The target is the BppU N-terminal domain-containing protein from Veillonella, perhaps a single domain of it; BppU is best known as a baseplate protein of bacteriophages.

Target sequence: MAKKGKSHAAEYDFTLDQGSDYRFQLEIYNSDDTPKDITKNTYVCKIRRDAEDEEVLTEAVATIISNNIVEFHFRDEDTGNIDTDGLNYQELTEATYDILQITPDGEVTRLVNGFCSVSPGISYH

The site considered here spans several strands and the loops beside them. It mixes aromatic residues (Y12, F14, Y22, F24), aliphatic ones (L26, I28, I69, L111, V112) and acidic ones (E11, D13, E27, D33). Every structure and every outcome described here is computed, and none has been measured at the bench.

The binder is a nanobody, a single antibody domain that reaches its target mainly through three loops, CDR1, CDR2 and CDR3. Residues are numbered sequentially along each chain. Each round tests mutations on the parent sequence, the best design so far, which at first is this one:

Starting sequence: QVQLQESGGGLVQAGGSLRLSCAASGNREVRFVMGWYRQAPGKEREFVAAILGSRNTEYADSVKGRFTISRDNAKNTVYLQMNSLKPEDTAVYYCASNGEYYWGQGTQVTVSS

Structure prediction before any mutation:
């Protein structure tokens, strides 16, 4: 998908604890620093083992909560189902993700990309 | 990753005021929640304040009414106005993205009695 405006995606890394909810929010602005009206856009956030892997490990639920704010929610049931390959070598499973913005006209922009580390649980402290 | 630079720390007497600044670099069109944390010697890093947008703020109980977080969106800069400072506010103050493990290098605040 071609990016519009040549802007580079924001880089953001995070950790998911399996079986837990994880939420984060993005504020979106125009290049002139005015709030961007995103109320008619669609947002997609998928996690994969790497960028070339067609298999989606999990996907966040995106909710527009104001004119320029979108929330991404990885539900506890979804994080619990992430396949870490069942190997005893699971301190962290590094995966990749991005966030795509899709306008009503079908224009797609990658807003965020980064790494998502999947932790098998807090009990391994 | 968000690159953050704090400034504005220093030495101040109890009852005094300081204003901390946190300049964020990188993409200005997508903004995450930003906040302040602090760490005193020998203690764990603790939450101080967070802001989403210009009005959605949250504060630790120990600083409510004394500290005010604000944001200048044009400068991509977050401020922490600290009033009525107490010796227990002495710490290194870190600017951070909410829910992330990345933050700046910190700025020292020392409140003398």
């Amino acid at each position: 998908m071609a990016k519009k405006g040549k802007s580079h995606a924001a880089e953001y890394d995070f950790t998911l604890d399996q079986g837990s909810d994880y939420r984060f929010q993005l504020e979106i602005y125009n290049s002139d620093d005015t709030p961007k009206d995103i109320t008619k856009n669609t947002y997609v956030c998928k996690i994969r083992r790497d960028a070339e892997d067609e298999e989606v490990l999990t996907e966040a639920v995106a909710t527009i909560i104001s004119n320029n704010i979108v929330e991404f929610h990885f539900r506890d049931e979804d994080t619990g189902n992430i396949d870490t390959d069942g190997l005893n070598y699971q301190e962290l499973t590094e995966a990749t993700y991005d966030i795509l913005q899709i306008t009503p006209d079908g224009e797609v922009t990658r807003l965020v990309n980064g790494f998502c580390s999947v932790s098998p649980g807090i009990s391994y402290h | 990753q968000v690159q953050l630079q704090e400034s504005g720390g220093g030495l101040v007497q109890a009852g005094g005021s300081l204003r901390l600044s946190c300049a964020a670099s990188g993409n200005r069109e997508v903004r995450f929640v930003m906040g302040w944390y602090r760490q005193a010697p020998g203690k764990e890093r603790e939450f101080v304040a967070a802001i989403l947008g210009s009005r959605n703020t949250e504060y630790a109980d120990s600083v409510k009414g004394r500290f005010t977080i604000s944001r200048d969106n044009a400068k991509n800069t977050v401020y922490l106005q600290m009033n009525s400072l107490k010796p227990e506010d002495t710490a290194v103050y870190y600017c951070a993205s909410n829910g992330e493990y990345y933050w700046g290098q910190g700025t020292q605040v020392t409140v003398s009695s």

The model finds no dependable placement for this parent sequence on the target, so its contacts cannot be described yet.

The first round combines G53R in CDR2 with Y101G in CDR3. One adds a large, charged side chain, while the other removes an aromatic one. The pair is predicted to be damaging, and the parent sequence stays. The variant has no reliable placement either, so contacts offer no explanation.

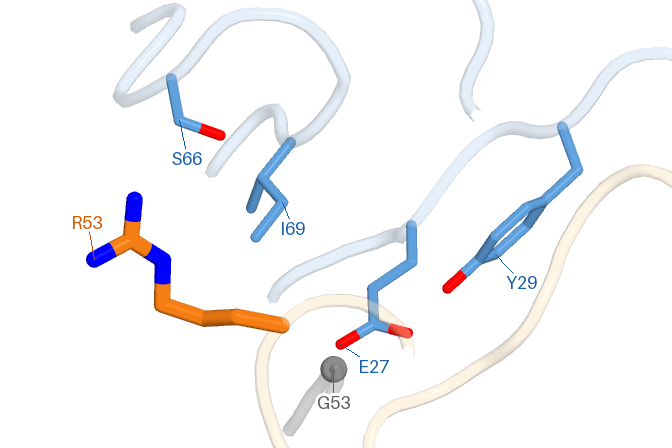
G53R in the binder, drawn with target residues E27, Y29, S66 and I69; the old side chain is gray, the new one orange and the target blue. In every panel, a dashed line is a polar contact in that particular model; only those that persist from model to model count as bonds in the text.

The next round stays in CDR3 with N98T and Y101N. Both new residues are polar, and Y101 again gives up its ring. This is also predicted to be damaging, and neither mutation is kept. With no trustworthy pose before or after, the cause stays open.

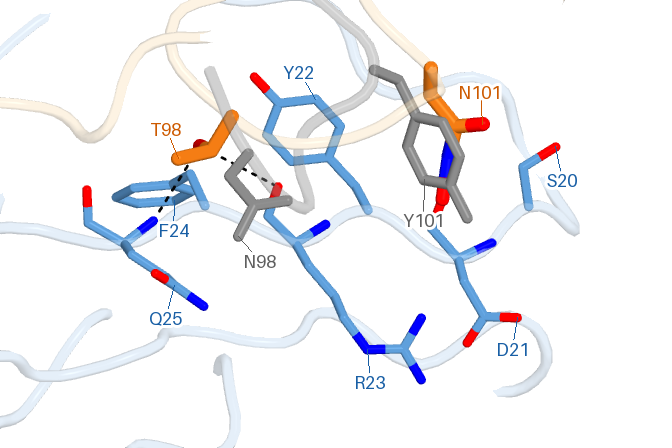
N98T and Y101N in the binder near target residues Y22, R23, F24 and Q25, with the old binder laid onto the new pose.

Now V33P, at the end of CDR1, is paired with S54D in CDR2. The old contacts are unknown. The pair is predicted to be hugely advantageous, and both mutations carry forward into the parent sequence. The model now settles on a confident pose, in which P33 rests against the target's Q25 while D54 has no lasting contact. Because the two arrive together, neither can claim the gain.

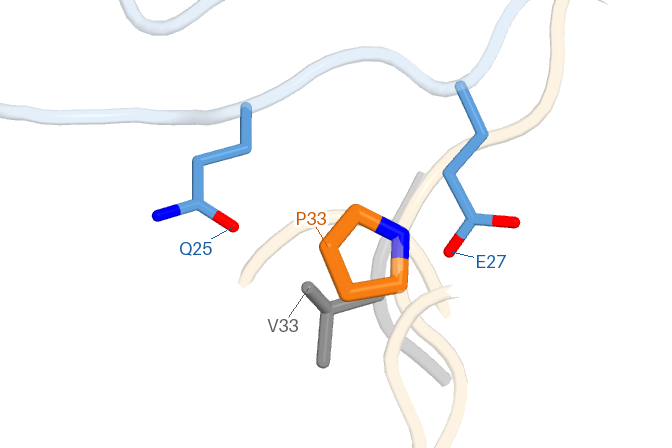
V33P in the binder beside target residues Q25 and E27.

With a pose in hand, old contacts can be read. This round makes G53Y, N56V and Y101R. G53 uses its backbone to hydrogen-bond the target's E27, N56 has no stable contact, and Y101 lies against D13 and F14. The trio is predicted to be severely damaging, and the parent sequence is unchanged. R101 does form salt bridges with E11 and D13, and Y53 reaches Q25, but the whole pose moves and E29 loses its contacts with S31. New charge pairing apparently doesn't make up for the displaced interface.

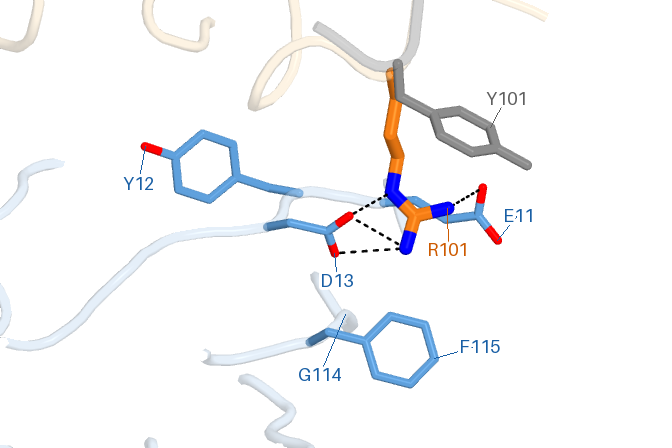
Y101R in the binder near target residues E11, Y12 and D13, with the old binder laid onto the new pose.

The following round tests V30L, P33L and N56V. V30 is buried among the target's A10, L26, I28 and L111; P33 touches Q25; N56 touches nothing consistently. Together they are predicted to be severely damaging, and all three are dropped. The confident pose disappears. One plausible reason is size: leucine is larger than valine, and position 30 is already surrounded.

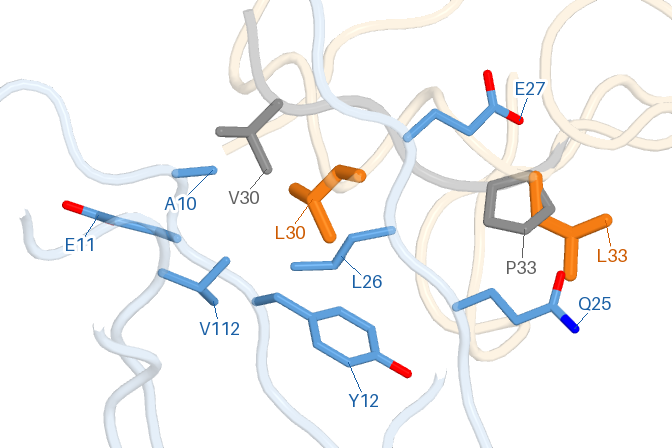
V30L and P33L in the binder near target residues A10, Q25, L26 and V112, with the variant laid onto the earlier pose.

Next come G53M in CDR2 and Y102R in CDR3. G53 holds E27 through its backbone, and Y102 stacks its bulk against the target's Y12. The combination is predicted to be strongly damaging, so the parent sequence remains. No dependable pose survives. A bulky side chain may simply not suit position 53, though Y102R could equally be to blame.

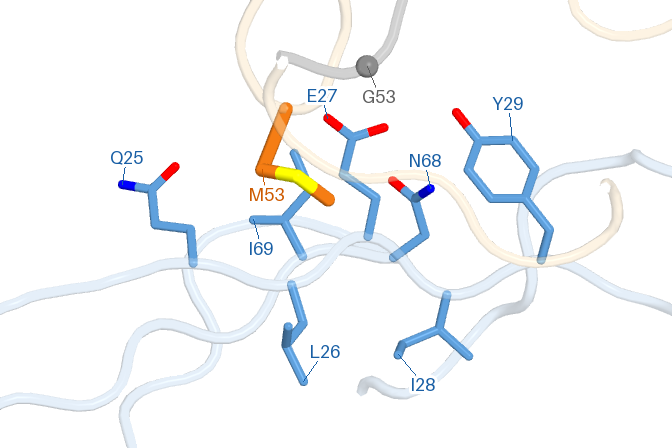
G53M in the binder near target residues Q25, E27, Y29 and I69, with the variant laid onto the earlier pose.

R31Y, F32I and N98K form the next set. R31 does several jobs: its backbone pairs with that of E27, it lies along Y29, and its charge meets D33 in a salt bridge. F32 fits against Y12 and L26, and N98 contacts and hydrogen-bonds Y12. Changing all three is predicted to be heavily damaging, and none is retained. The pose is lost, perhaps partly because the positive charge facing D33 and the aromatic ring at 32 both go.

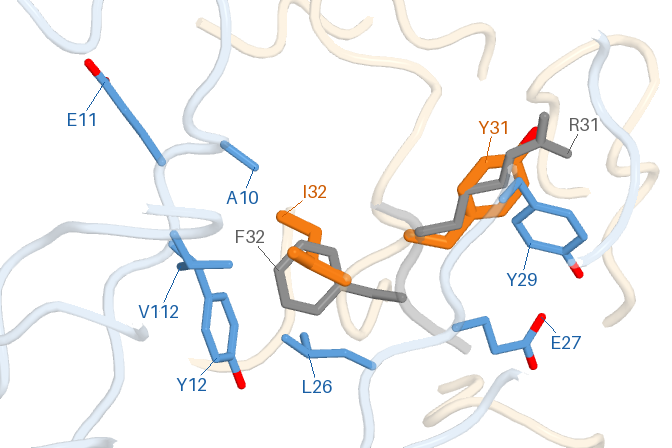
R31Y and F32I in the binder near target residues Y12, L26, E27 and Y29.

Position 31 changes again, as R31L, alongside L52I. L52, in CDR2, nestles against the target's Q25, E27 and I69. The outcome is predicted to be strongly damaging, and the parent sequence holds its place. Leucine cannot replace arginine's charge opposite D33, which is a likely contributor, but the pose is no longer reliable and L52I is not tested apart.

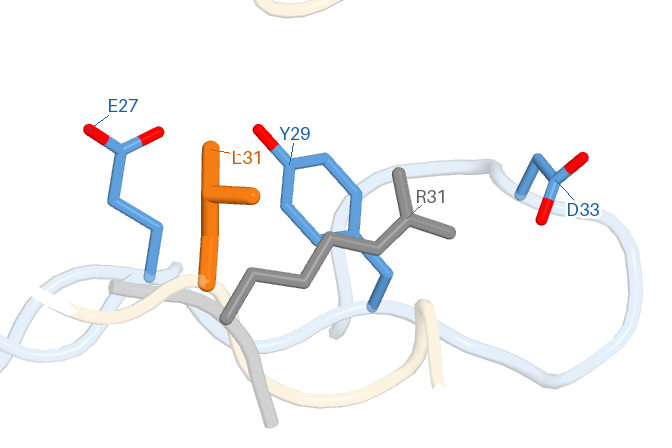
R31L in the binder beside target residues E27, Y29 and D33.

The next round pairs R31F with N98E, again altering the residue that bridges to D33 and the one that hydrogen-bonds Y12. It is predicted to be severely damaging, and neither mutation is adopted. Here a pose remains, though shifted. F31 keeps the backbone link to E27 and the contact with Y29 but has no charge for D33, while E98 finds no stable partner. The missing charge is a reasonable suspect, with E98 a possible accomplice.

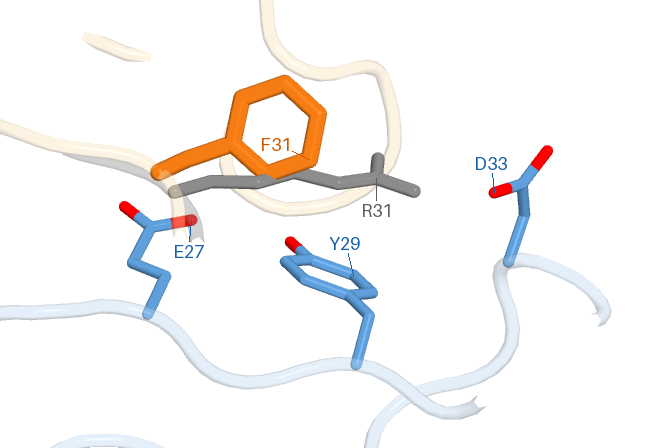
R31F in the binder beside target residues E27, Y29 and D33.

E29S, F32W and Y101Q follow. E29 pairs backbone to backbone with Y29, and its side chain hydrogen-bonds the backbone of S31. F32 sits on Y12 and L26, and Y101 on D13 and F14. The set is predicted to be advantageous, and all three mutations join the parent sequence. S29 keeps only the backbone pairing, W32 extends to V112, and Q101 hydrogen-bonds Y22 and the backbone of T15. The larger ring and the new polar contacts may outweigh what E29 gives up, but their shares are not separated.

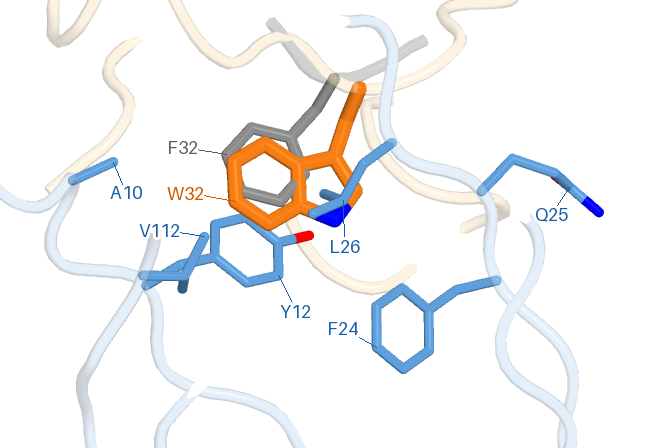
F32W in the binder near target residues Y12, F24, L26 and V112.

Then S29N is combined with Y102K. S29 contributes its backbone pairing with Y29; Y102 touches Y12 and hydrogen-bonds the backbone of D13. The pair is predicted to be tolerated, making essentially no difference, and the parent sequence is kept. N29 preserves the pairing, and K102 still touches Y12 but loses D13. Nearby, R28 trades its salt bridge with D33 for contacts with H8. Gains and losses seem to balance.

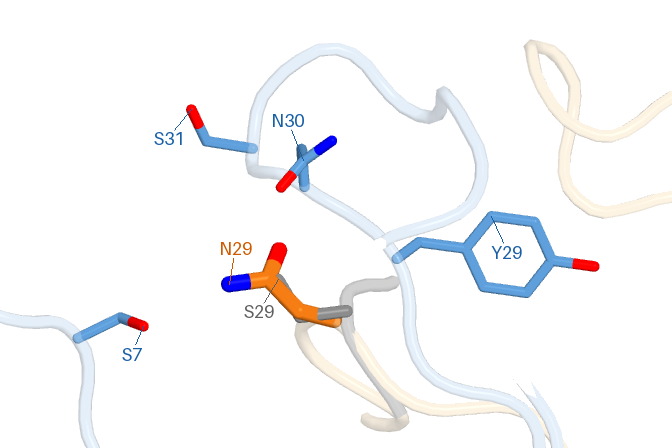
S29N in the binder near target residues Y29, N30 and S31.

S29E, L52R and N98G are tried together next. S29 offers the same backbone pairing, L52 rests on Q25, E27 and I69, and N98 hydrogen-bonds Y12 and Y22. The trio is predicted to be severely damaging, so nothing carries over. R52 keeps E27 but leaves Q25 and I69, G98 merely grazes F24, and the framework residue R71 loses its salt bridge with E27. Placing a charge where a greasy side chain met I69 is a likely problem, though not an isolated one.

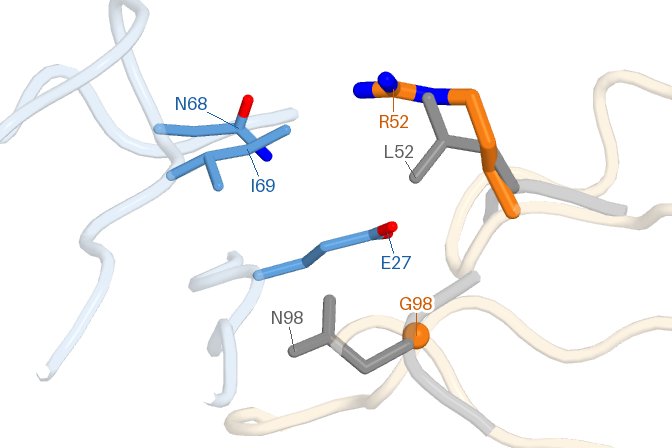
L52R and N98G in the binder near target residues E27, N68 and I69, with the old binder laid onto the new pose.

The next pair, S29A and P33M, lies wholly in CDR1. S29 has its backbone pairing with Y29, and P33 its contact with Q25. The result is predicted to be strongly damaging, and the parent sequence stands. The model loses its confident pose, so the contacts cannot say which mutation matters more.

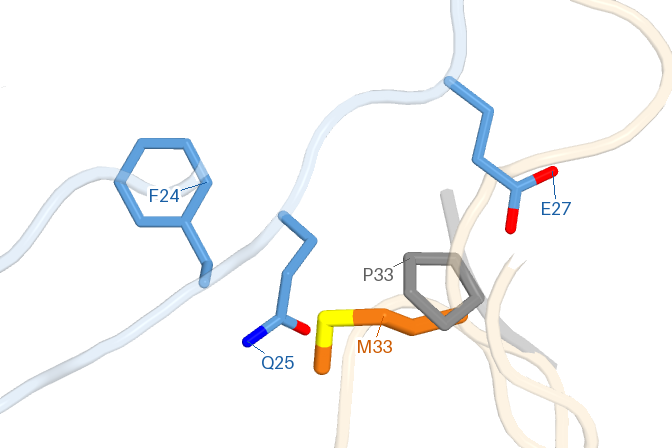
P33M in the binder near target residues F24, Q25 and E27, with the variant laid onto the earlier pose.

R55G in CDR2 and G99N in CDR3 come next. Neither old residue makes a lasting contact. The pair is predicted to be advantageous, and G55 and N99 enter the parent sequence. N99 now brushes F14, Y22 and F24, while G55 still touches nothing. Elsewhere, D54 gains a hydrogen bond to S66 and W32 swaps V112 for F24. The polar reach of N99 may help, but the benefit belongs to the pair.

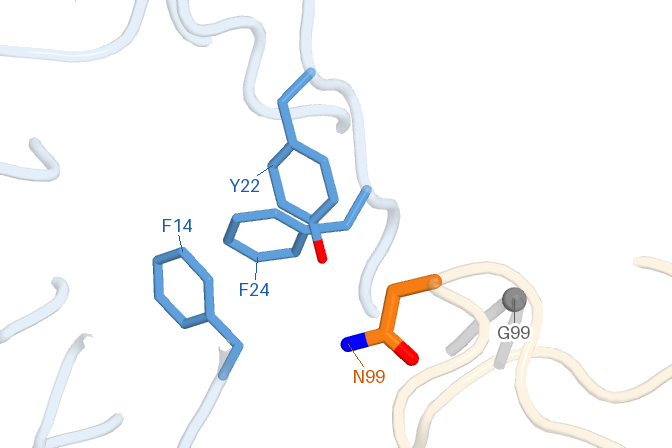
G99N in the binder near target residues F14, Y22 and F24.

S29H and P33F return to CDR1. S29 still pairs with the backbone of Y29, and P33 now lies against both Q25 and E27. This is predicted to be severely damaging, and both are set aside. Oddly, the new side chains gain contacts: H29 with S31, and F33 with I69. D54, however, loses S66 and I69. The larger ring at 33 may crowd that neighboring region, but local contacts alone do not account for the result.

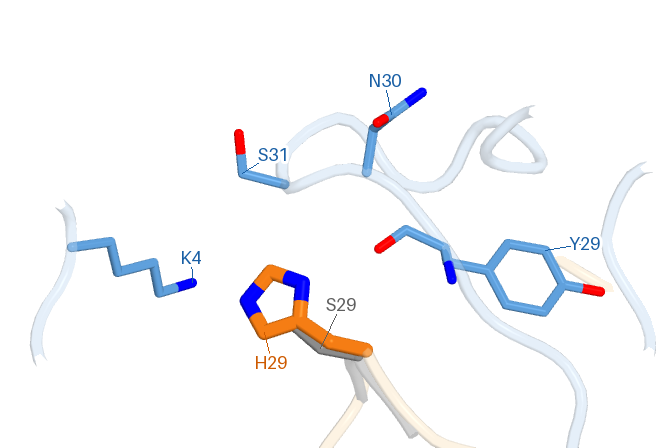
S29H in the binder near target residues K4, Y29, N30 and S31.

Another set brings S29E, W32F and N98G. S29 holds Y29 by its backbone, W32 covers Y12, F24 and L26, and N98 hydrogen-bonds Q25. It is predicted to be advantageous, and all three are carried forward. E29 regains its side-chain hydrogen bond to the backbone of S31, F32 keeps Y12 and L26, and G98 hydrogen-bonds Y12 through its own backbone. N99 and Y102 also gain hydrogen bonds to the backbones of R23 and E11, while Q1 and V2 lose contacts. Restored polar contacts around E29 may contribute, but the credit is shared.

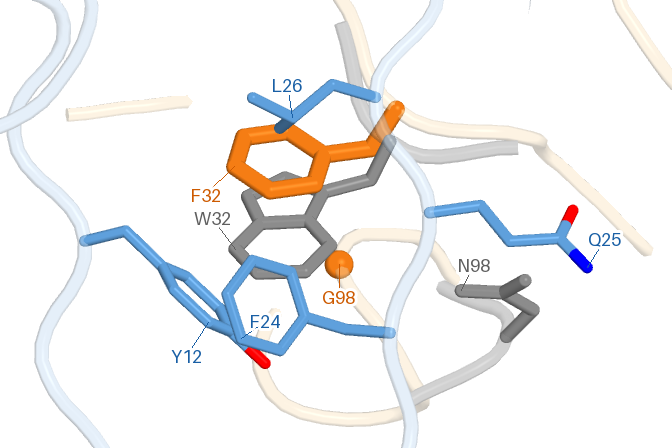
W32F and N98G in the binder near target residues Y12, F24, Q25 and L26.

N27T, R28F and I51G make up the following round. N27 sits on A10 and hydrogen-bonds the backbone of H8, R28 forms a salt bridge with D33, and I51 only skims E27. The set is predicted to be strongly damaging, and the parent sequence is retained. T27 and F28 keep only faint contacts, and E29 loses its bond to S31. Phenylalanine cannot supply the charge that R28 offers D33, which probably hurts.

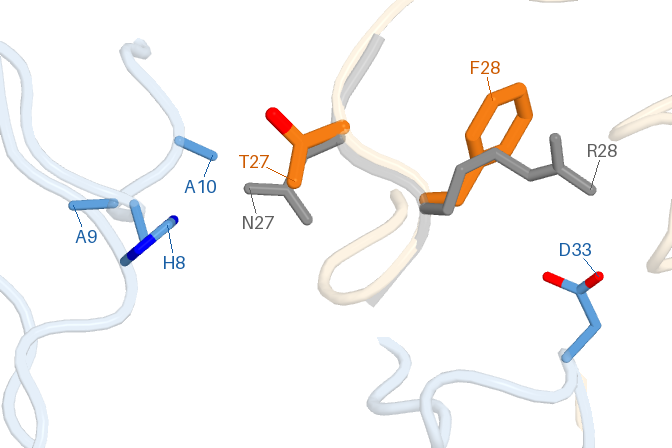
N27T and R28F in the binder near target residues H8, A10 and D33.

R28I, V30L and F32V are next. R28 bridges to D33, V30 fills the space among A10, L26, I28 and L111, and F32 covers Y12 and L26. Together they are predicted to be severely damaging, and none is kept. No confident pose remains. Losing a charge and an aromatic ring at once is a sensible explanation, though the three effects cannot be divided.

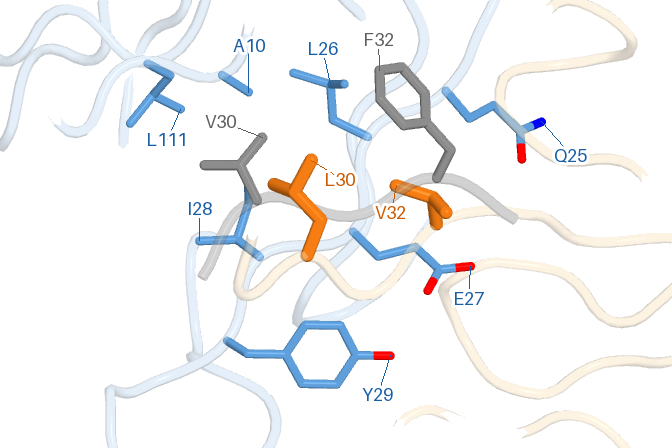
R28I is not drawn here; V30L and F32V in the binder are shown near target residues A10, L26, I28 and L111, with the variant laid onto the earlier pose.

That closes the series. The best design overall is the parent sequence carrying E29, F32 and G98, and it is predicted to be a large improvement on the starting sequence. Relative to that start, it differs by V33P, S54D, R55G, N98G, G99N and Y101Q.

Final sequence: QVQLQESGGGLVQAGGSLRLSCAASGNREVRFPMGWYRQAPGKEREFVAAILGDGNTEYADSVKGRFTISRDNAKNTVYLQMNSLKPEDTAVYYCASGNEQYWGQGTQVTVSS

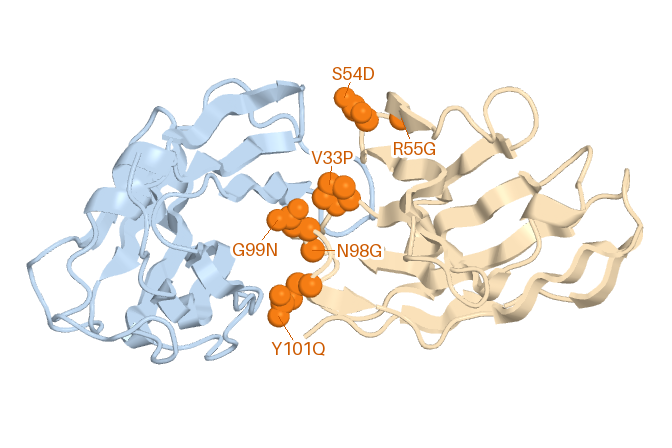
The whole final complex, with the target in pale blue, the binder in pale orange and the side chains that differ from the start as orange spheres.

What does this target want from a binder? The predictions favor a CDR1 that carries most of the interface. Position 31 wants arginine, whose charge faces D33: tyrosine, leucine and phenylalanine all accompany heavy predicted losses. R28 offers D33 a second positive charge, but its bridge seems less essential, since it vanishes in the tolerated S29N and Y102K round. Position 32 wants an aromatic ring over Y12 and L26; phenylalanine and tryptophan both appear in favored designs, isoleucine and valine only in damaging sets. V30 fits a greasy pocket where leucine fares badly in both combinations tried. Proline is the favored residue at 33, though contacts do not fully explain why, and position 29 works best through its backbone, with glutamate adding a bond to S31.

In CDR2, the predictions favor keeping G53 small, so its backbone can meet E27, and keeping L52 greasy against its neighbors. D54 settles near S66 and I69. In CDR3, they favor small or polar residues at 98, 99 and 101, with Y102 against Y12, but this is no general rule: Y101N fares poorly where Y101Q does well, and N98G appears in both a damaging and an advantageous set. Above all, avoid trading away the charge at 31, the ring at 32 or the compactness at 53. Most mutations were tested in company, so these remain leanings rather than proofs.